Editing a nanobody against a Bacteroidota lipocalin-like domain-containing protein

Target sequence: MNIKTLLLIGLLVTAFACHTDDDMLSDLEGTYVGIFEREGITSQVELDFDNGTYIGESDTDRFPAICHGTYNIANNSLHFENLCYWTADFDWTLILYNNWTFTLEDNVLILTNSIGDTYTLTKQ

Starting nanobody sequence: QLQLVESGGGLVQAGGSMRLSCAASGSVSGYQVGWHRQAPGKQRELVAAIYLDMIDYDDSVKGRFTISRDNTKNTVYLQMNSLKVEDTAVYYCARKDPGYYPKYYWGQGTQVTVSS

Structure prediction before any mutation:
């Protein structure tokens, strides 16, 4: 591998790493419709992202629990704060809350949490 | 199989304080863990729960009890202050595992007796 080839490989790696959190936040904004899934059980959802705040609904009550709150990007994940009140007798793992890994490609947003729940949403 | 072991219960005078511990044989990080209690002749009731940074208390203990967690020790605590005779119960730790039908793992319980 010659010096010119090494420089090209180095440039490609640095160019790939130049995306900013602000660019990703802007790309995220909008209204999304799709499904939430846990262990093969699904629910229809709508989720709106607007300037650091979100609001959403699900067809199946509290499956998932979205309501409303704030979001930001942290460590290649979306971080959600949920600002609604949830009683402790409810399964809090269903709340859109804390860190979710995400991909956003071709208007499809996929969110995944550590226990394998997914949102698969299409930007409208 | 996950095991939960409560400790720290006993006899205490009203107005006193006590700290309960729930040691788990597995992770408590990333799970909803709660303290429940059952007084003689009554149904078991949720007292406090913790999940990540979310915490909730039953109204009867708000301001007096504090739930906390040490993830490195797989231990959940209940600090009980300003104890009342009405707090007398067997206290149970529970880990609530996610699922379509949630599963509960219960400890054996620790008796708390508040004397006047």
């Amino acid at each position: 591998m010659n010096i010119k080839t090494l420089l090209l490989i180095g440039l490609l790696v640095t160019a790939f790493a130049c995306h900013t959190d602000d660019d990703m936040l802007s790309d995220l904004e909008g209204t999304y419709v799709g499904i939430f899934e846990r262990e093969g059980i699904t629910s229809q959802v709508e989720l709106d992202f607007d300037n650091g705040t979100y609001i959403g609904e699900s067809d199946t009550d509290r499956f998932p629990a979205i309501c409303h709150g704030t979001y930001n990007i942290a460590n290649n994940s979306l971080h959600f704060e949920n600002l609604c009140y949830w009683t402790a007798d409810f399964d809090w793992t269903l709340i859109l809350y804390n860190n979710w890994t995400f991909t956003l490609e071709d208007n499809v947003l996929i969110l995944t949490n550590s226990i394998g729940d997914t949102y698969t949403l299409t930007k409208q | 199989q996950l095991q939960l072991v409560e400790s720290g219960g006993g006899l205490v005078q009203a107005g006193g304080s006590m700290r309960l511990s729930c040691a788990a044989s597995g992770s408590v990080s990333g799970y909803q863990v709660g303290w429940h209690r059952q007084a003689p002749g009554k149904q078991r009731e949720l007292v406090a729960a913790i999940y990540l940074d979310m915490i909730d208390y039953d109204d009867s203990v708000k301001g007096r009890f504090t739930i906390s967690r040490d993830n490195t020790k797989n231990t959940v605590y209940l600090q009980m202050n300003s104890l009342k005779v009405e707090d007398t119960a067997v206290y149970y730790c529970a880990r609530k595992d996610p699922g379509y039908y949630p599963k509960y793992y219960w400890g054996q319980g620790t008796q708390v007796t508040v004397s006047s």

The site on this lipocalin-like protein centred on helical Trp92 and the preceding loop. The binder surrounded Trp92 with Gln32 from CDR1 and Ala49, Tyr51, Met54 and Asp56 from CDR2, while its Gln32, Asp56 and CDR3 Lys96 hydrogen-bonded to the loop's backbone. Target Tyr97 and Asn98 lay alongside. Numbering is sequential along each chain and follows no antibody scheme.

All structures and binding changes here were predicted by computation, not measured. Each step edited the parent, the best design so far.

The first step put isoleucine in place of Ala49 and phenylalanine in place of Tyr51, and was strongly disfavored by the calculation. Both original residues had touched target Trp92, and the variant had no reliable pose. Crowding or the missing hydroxyl could have been responsible.

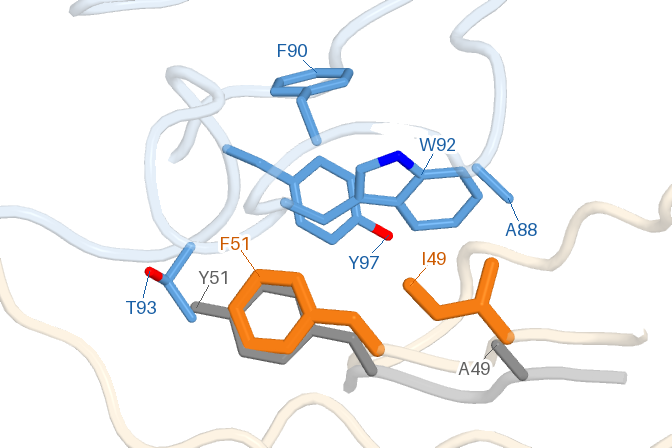
Isoleucine at 49 and phenylalanine at 51 near target Ala88, Trp92 and Thr93, with old side chains gray, new ones orange and target residues blue. Throughout, dashed lines are the polar contacts of just the one model drawn; the text counts only contacts that most of the models share.

Glutamate in place of Gln32, with isoleucine in place of Asp56, was far inferior by the score. The binder could not be placed confidently. Both original side chains had hydrogen-bonded to target backbone; charged glutamate lacks glutamine's donor group, and isoleucine's side chain cannot hydrogen-bond at all.

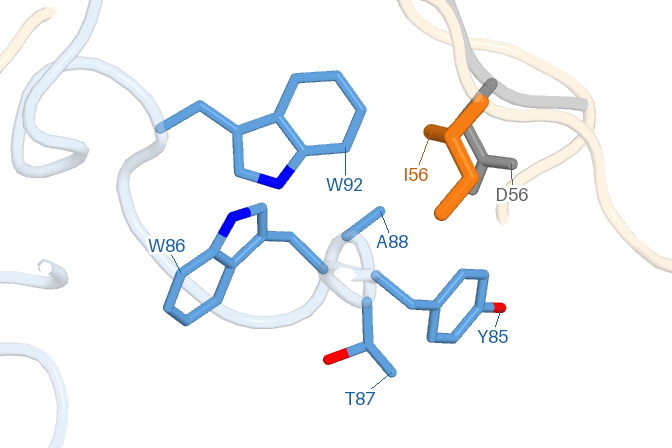
Isoleucine in place of Asp56, near target Tyr85, Ala88 and Trp92.

Leucine in place of Met54 and asparagine in place of Asp56 were together disfavored by the calculation. Met54 had rested against target Trp92, Ile95 and Tyr97. Although the edits roughly preserved size, no dependable pose emerged to show whether branching or lost charge mattered.

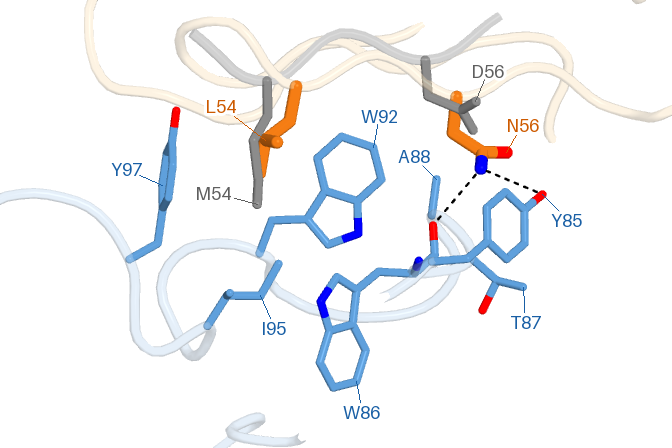
Leucine at 54 and asparagine at 56, near target Tyr85, Trp92 and Tyr97.

With isoleucine in place of Asp56 and glycine in place of Lys103, the design was far inferior by the score. Its pose was uncertain. Lys103 in CDR3 had made no steady contact, so suspicion fell on losing the aspartate's bonds to target Tyr85 and Ala88.

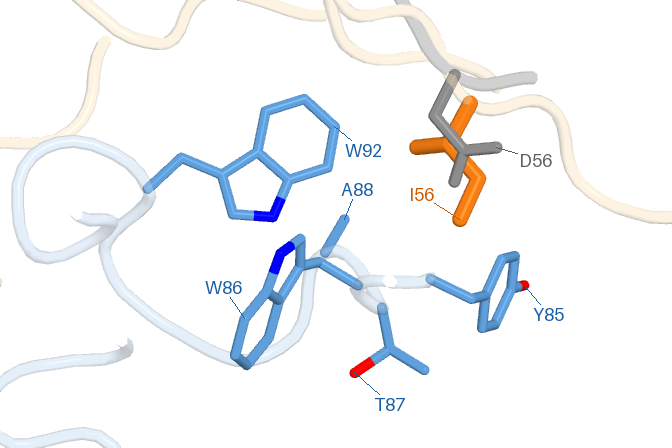
Isoleucine at binder position 56, beside target Tyr85 through Ala88.

Isoleucine in place of Val28 and glycine in place of Tyr101 left the score about level. Neither position, in CDR1 and CDR3 respectively, steadily touched the target before or after. Some contacts elsewhere dropped out without evident cost, and the starting design remained the parent.

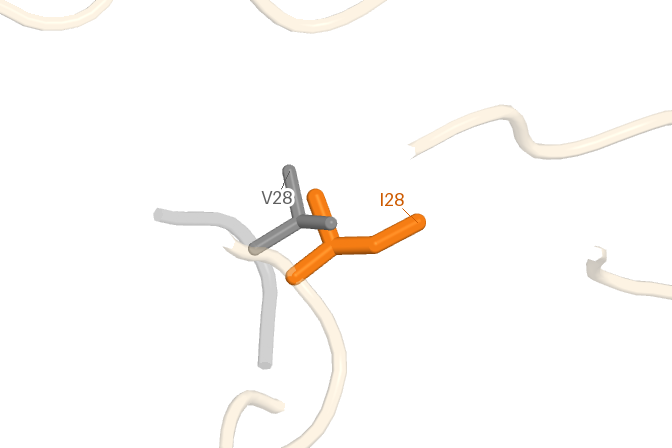
Isoleucine in place of Val28, with no target residue close enough to draw.

Lysine in place of Tyr51, with serine in place of Lys96, was heavily disfavored by the calculation. No convincing complex was predicted. Plausibly, lysine replaced the ring against target Trp92 and Thr93 poorly, or serine could not reach the backbone of target Asp89.

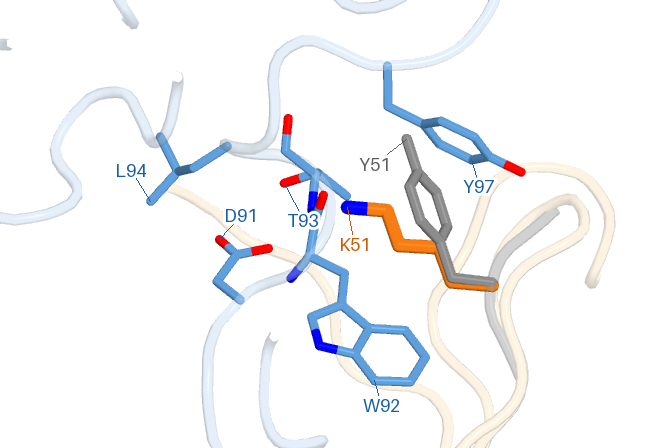
Lysine in place of Tyr51, laid onto the parent's pose near target Trp92 and Thr93.

Tryptophan in place of Leu52 was neither favored nor disfavored by the calculation. Like leucine, it lay against target Tyr97 and Asn98, while contacts elsewhere were both gained and lost. This CDR2 position evidently had room for a large ring, but the edit was not kept.

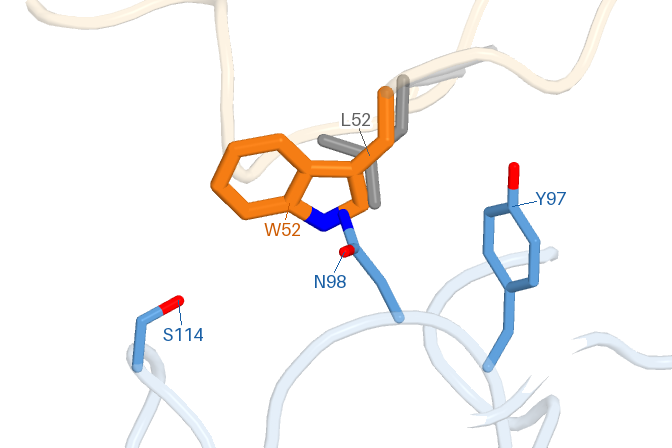
Tryptophan in place of Leu52, near target Tyr97, Asn98 and Ser114.

Serine in place of Tyr51 and glutamate in place of Asp53 proved far inferior by the score. The pose was unresolved. Asp53 had only grazed target Tyr97, so removing the ring from target Trp92 seemed the likelier cause.

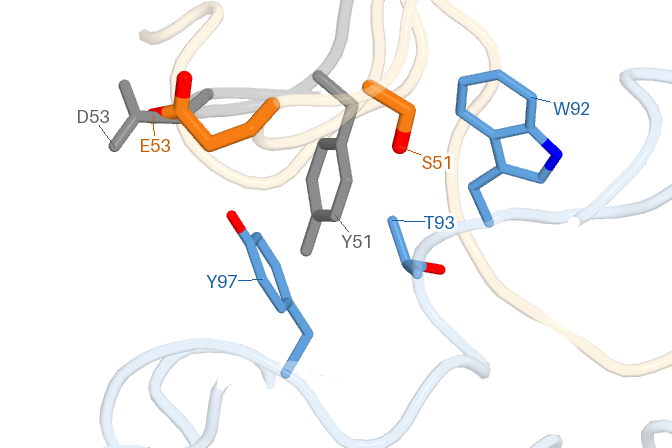
Serine at 51 and glutamate at 53, near target Trp92, Thr93 and Tyr97.

Serine in place of Asp56, alone, was disfavored by the calculation. Serine still touched target Trp92 but lost the hydrogen bonds to Tyr85 and the Ala88 backbone. Binder Gln32 and Lys96 also lost bonds to that loop, suggesting that the aspartate helped seat a wider polar network.

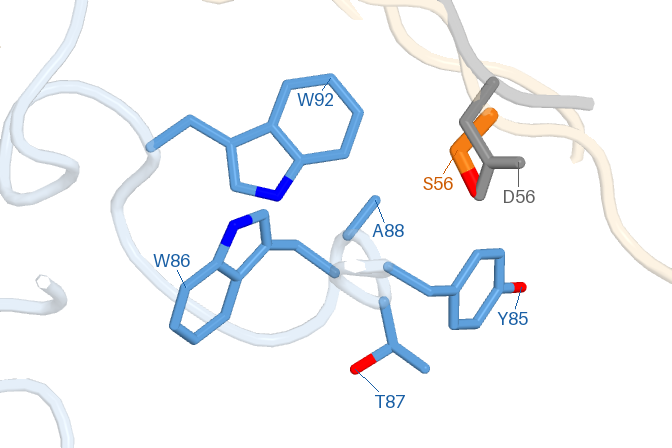
Serine in place of Asp56, near target Tyr85, Ala88 and Trp92.

Isoleucine in place of Asp56, now with aspartate in place of Tyr101, was strongly disfavored by the calculation. There was no trustworthy pose. Tyr101 had lacked steady contacts, pointing again to position 56, though isoleucine had not been tested alone.

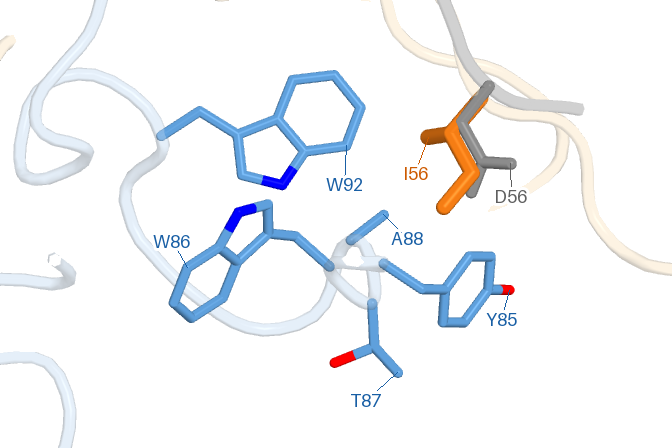
Isoleucine in place of Asp56, with target Tyr85 through Ala88 and Trp92.

Tyrosine in place of Leu52 and glycine in place of Tyr101 were superior by the score, and both entered the parent. Tyr52 kept the contacts with target Tyr97 and Asn98, and binder Tyr51 now reached Tyr97 too. Gly101 made no steady contact. Better aromatic packing was a plausible explanation, but neither edit was isolated.

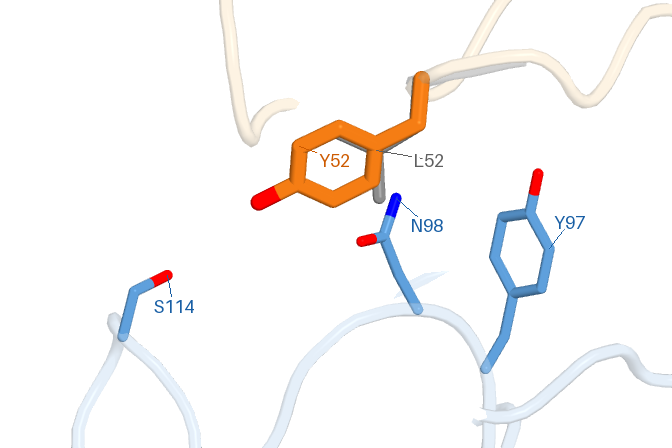
Tyrosine in place of Leu52, near target Tyr97, Asn98 and Ser114.

Valine in place of Gln32, with tryptophan in place of Tyr100, was far inferior to this parent by the score. Valine gave up glutamine's bonds to the backbone of target Ala88, Phe90 and Trp92, and binder Lys96 lost its bond to Asp89. In CDR3, Trp100 kept target Ile41 and traded Phe63 for Glu39, including a hydrogen bond from its own backbone. The polar losses probably outweighed that gain.

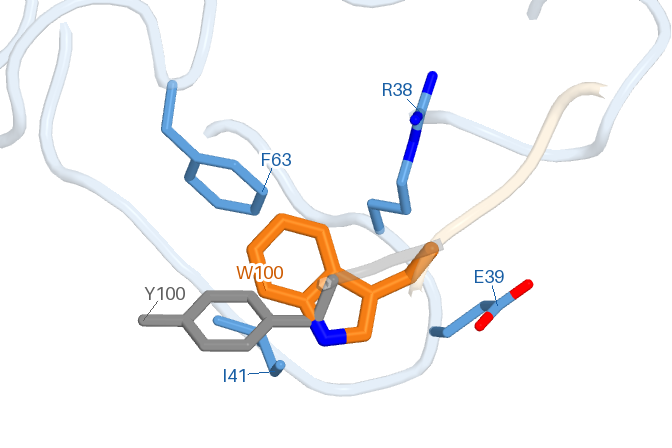
Tryptophan in place of Tyr100, near target Glu39, Ile41 and Phe63.

Leucine in place of Tyr52 and serine in place of Pro102 were disfavored by the calculation. Leucine still met target Tyr97 and Asn98, but binder Tyr51 lost Tyr97, and Gln32 lost its bond to target Ala88. Ser102 merely brushed target Asp91, so the reversion looked more responsible.

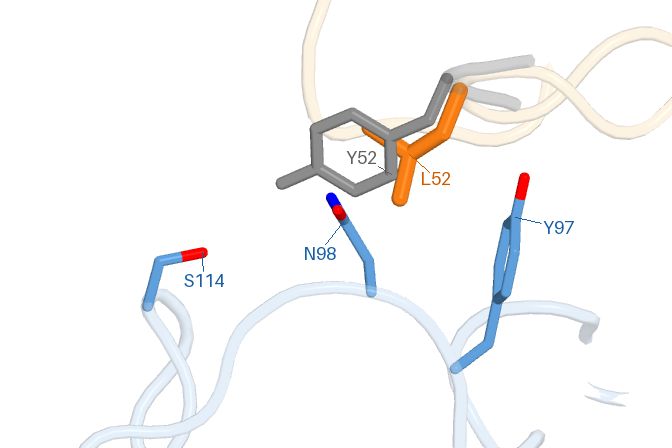
Leucine in place of Tyr52, near target Tyr97 and Asn98.

The next step put tyrosine in place of Asp53 and alanine in place of Met54, and was far inferior by the score. Position 53 exchanged its backbone hydrogen bond to target Tyr97 for contact with Glu81. Alanine retained target Trp92 but fell short of Ile95 and Tyr97, probably leaving that hydrophobic patch underfilled. Binder Gln32 also lost hydrogen bonds.

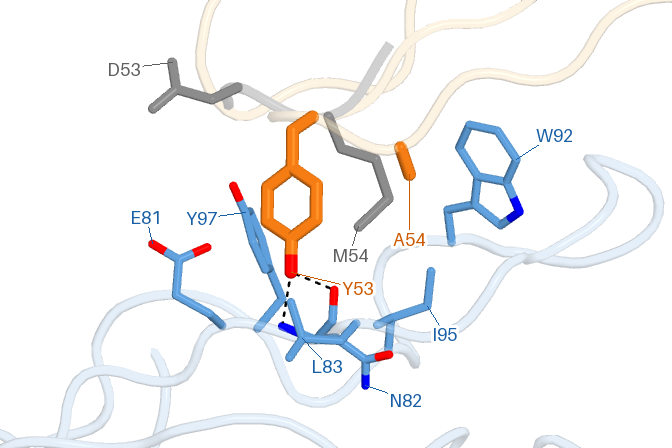
Tyrosine at 53 and alanine at 54, near target Glu81, Trp92, Ile95 and Tyr97.

Leucine in place of Asp56 and arginine in place of Lys96 were disfavored by the calculation. Leucine touched target Ala88 and Trp92, and arginine lay against Phe90 and Asp91, but neither kept its predecessor's hydrogen bonding. Packing alone seemed a poor substitute along this loop.

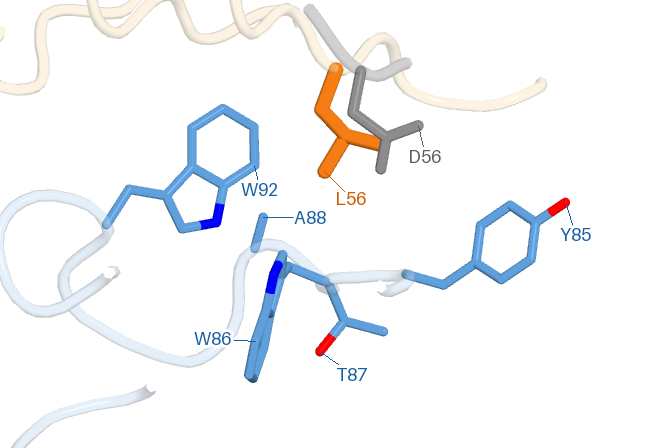
Leucine in place of Asp56, near target Tyr85, Ala88 and Trp92.

Isoleucine in place of Val28 and glutamate in place of Asp56 were favored by the calculation, and both were carried forward. Glutamate preserved the bonds to target Tyr85 and Ala88, with its packing shifting from Tyr85 to Thr87. Binder Tyr31 and Tyr52 gained contacts with target Ile115 and Ser114, although Gln32 lost its bond to Phe90. Ile28 had no steady contact, making the longer acid the likelier, though unproven, contributor.

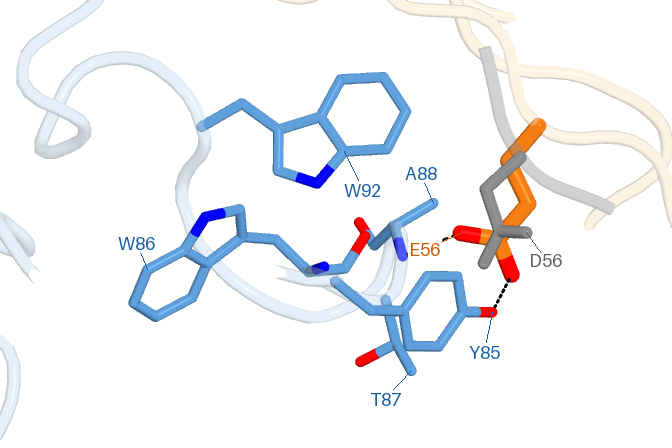
Glutamate in place of Asp56, near target Tyr85, Thr87 and Ala88.

Aspartate in place of Gly30 was superior by the score and joined the parent. This CDR1 glycine had only skimmed target Thr93, Ser114 and Ile115. Aspartate settled against Ser114 and hydrogen-bonded to it, apparently supplying a polar partner where there had been no side chain.

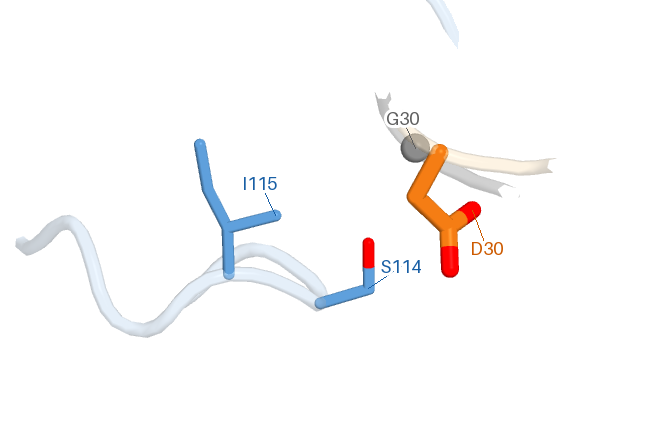
Aspartate in place of Gly30, near target Ser114 and Ile115.

Serine in place of Pro102, alone, left the score essentially unchanged and was not kept. Neither residue held a steady target contact. This supported blaming the loss of Tyr52 when the two edits had been paired.

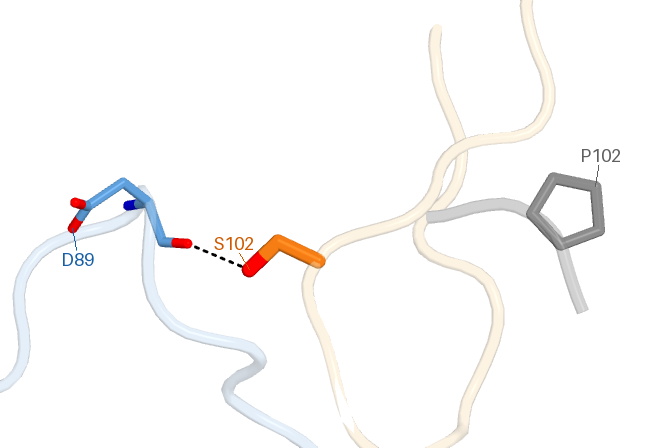
Serine in place of Pro102 near target Asp89, with the old binder laid onto the new pose.

Leucine in place of Glu56 was disfavored by the calculation. It stayed against target Ala88 and Trp92 but lost the hydrogen bonds to Tyr85 and Ala88. As with serine here, binder Gln32 and Lys96 also lost bonds to the loop, again implicating the carboxylate in a shared network.

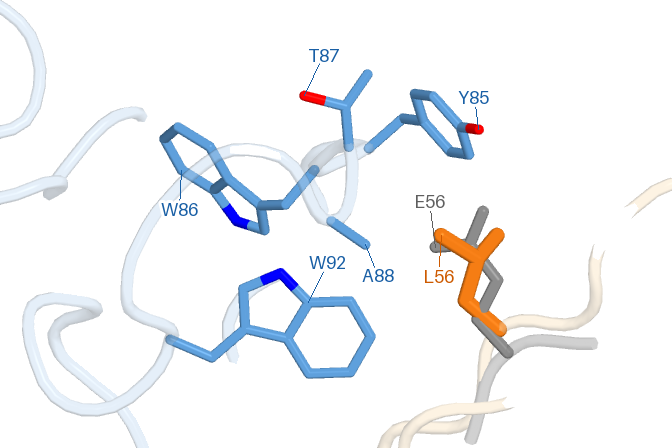
Leucine in place of Glu56, near target Tyr85, Ala88 and Trp92.

The best design overall carried Ile28, Asp30, Tyr52, Glu56 and Gly101. It was far superior to the start by the score, with a confidently predicted interface.

Final nanobody sequence: QLQLVESGGGLVQAGGSMRLSCAASGSISDYQVGWHRQAPGKQRELVAAIYYDMIEYDDSVKGRFTISRDNTKNTVYLQMNSLKVEDTAVYYCARKDPGYGPKYYWGQGTQVTVSS

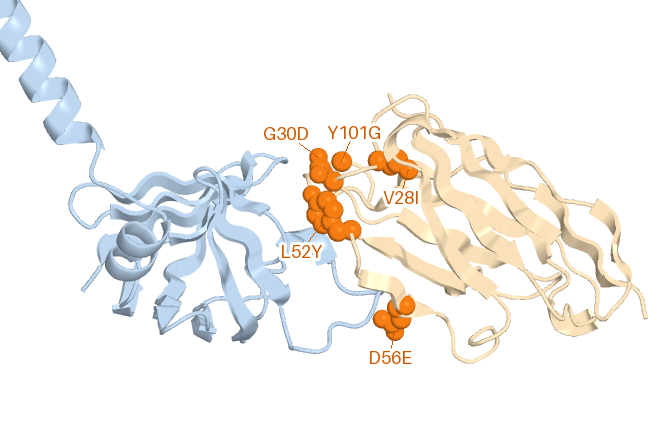
The final complex, with the target pale blue, the binder pale orange and side chains differing from the start as orange spheres.

The predictions favor a binder that encloses target Trp92 while hydrogen-bonding to the preceding loop. On the binder, that means glutamine at 32, lysine at 96 and an acid at 56, probably best glutamate, with small Ala49, aromatic Tyr51 and long, hydrophobic Met54 providing the packing. At the edges, they favor aspartate at 30 for target Ser114 and, less certainly, tyrosine at 52 against target Tyr97 and Asn98.

They argue most directly against replacing the acid at 56 with a short neutral or hydrophobic side chain. Paired edits also caution against shrinking binder residues 51 or 54, or giving up hydrogen bonds from 32 and 96. Adding bulk with tryptophan at 52, or changing Pro102 to serine, brought no predicted gain in binding.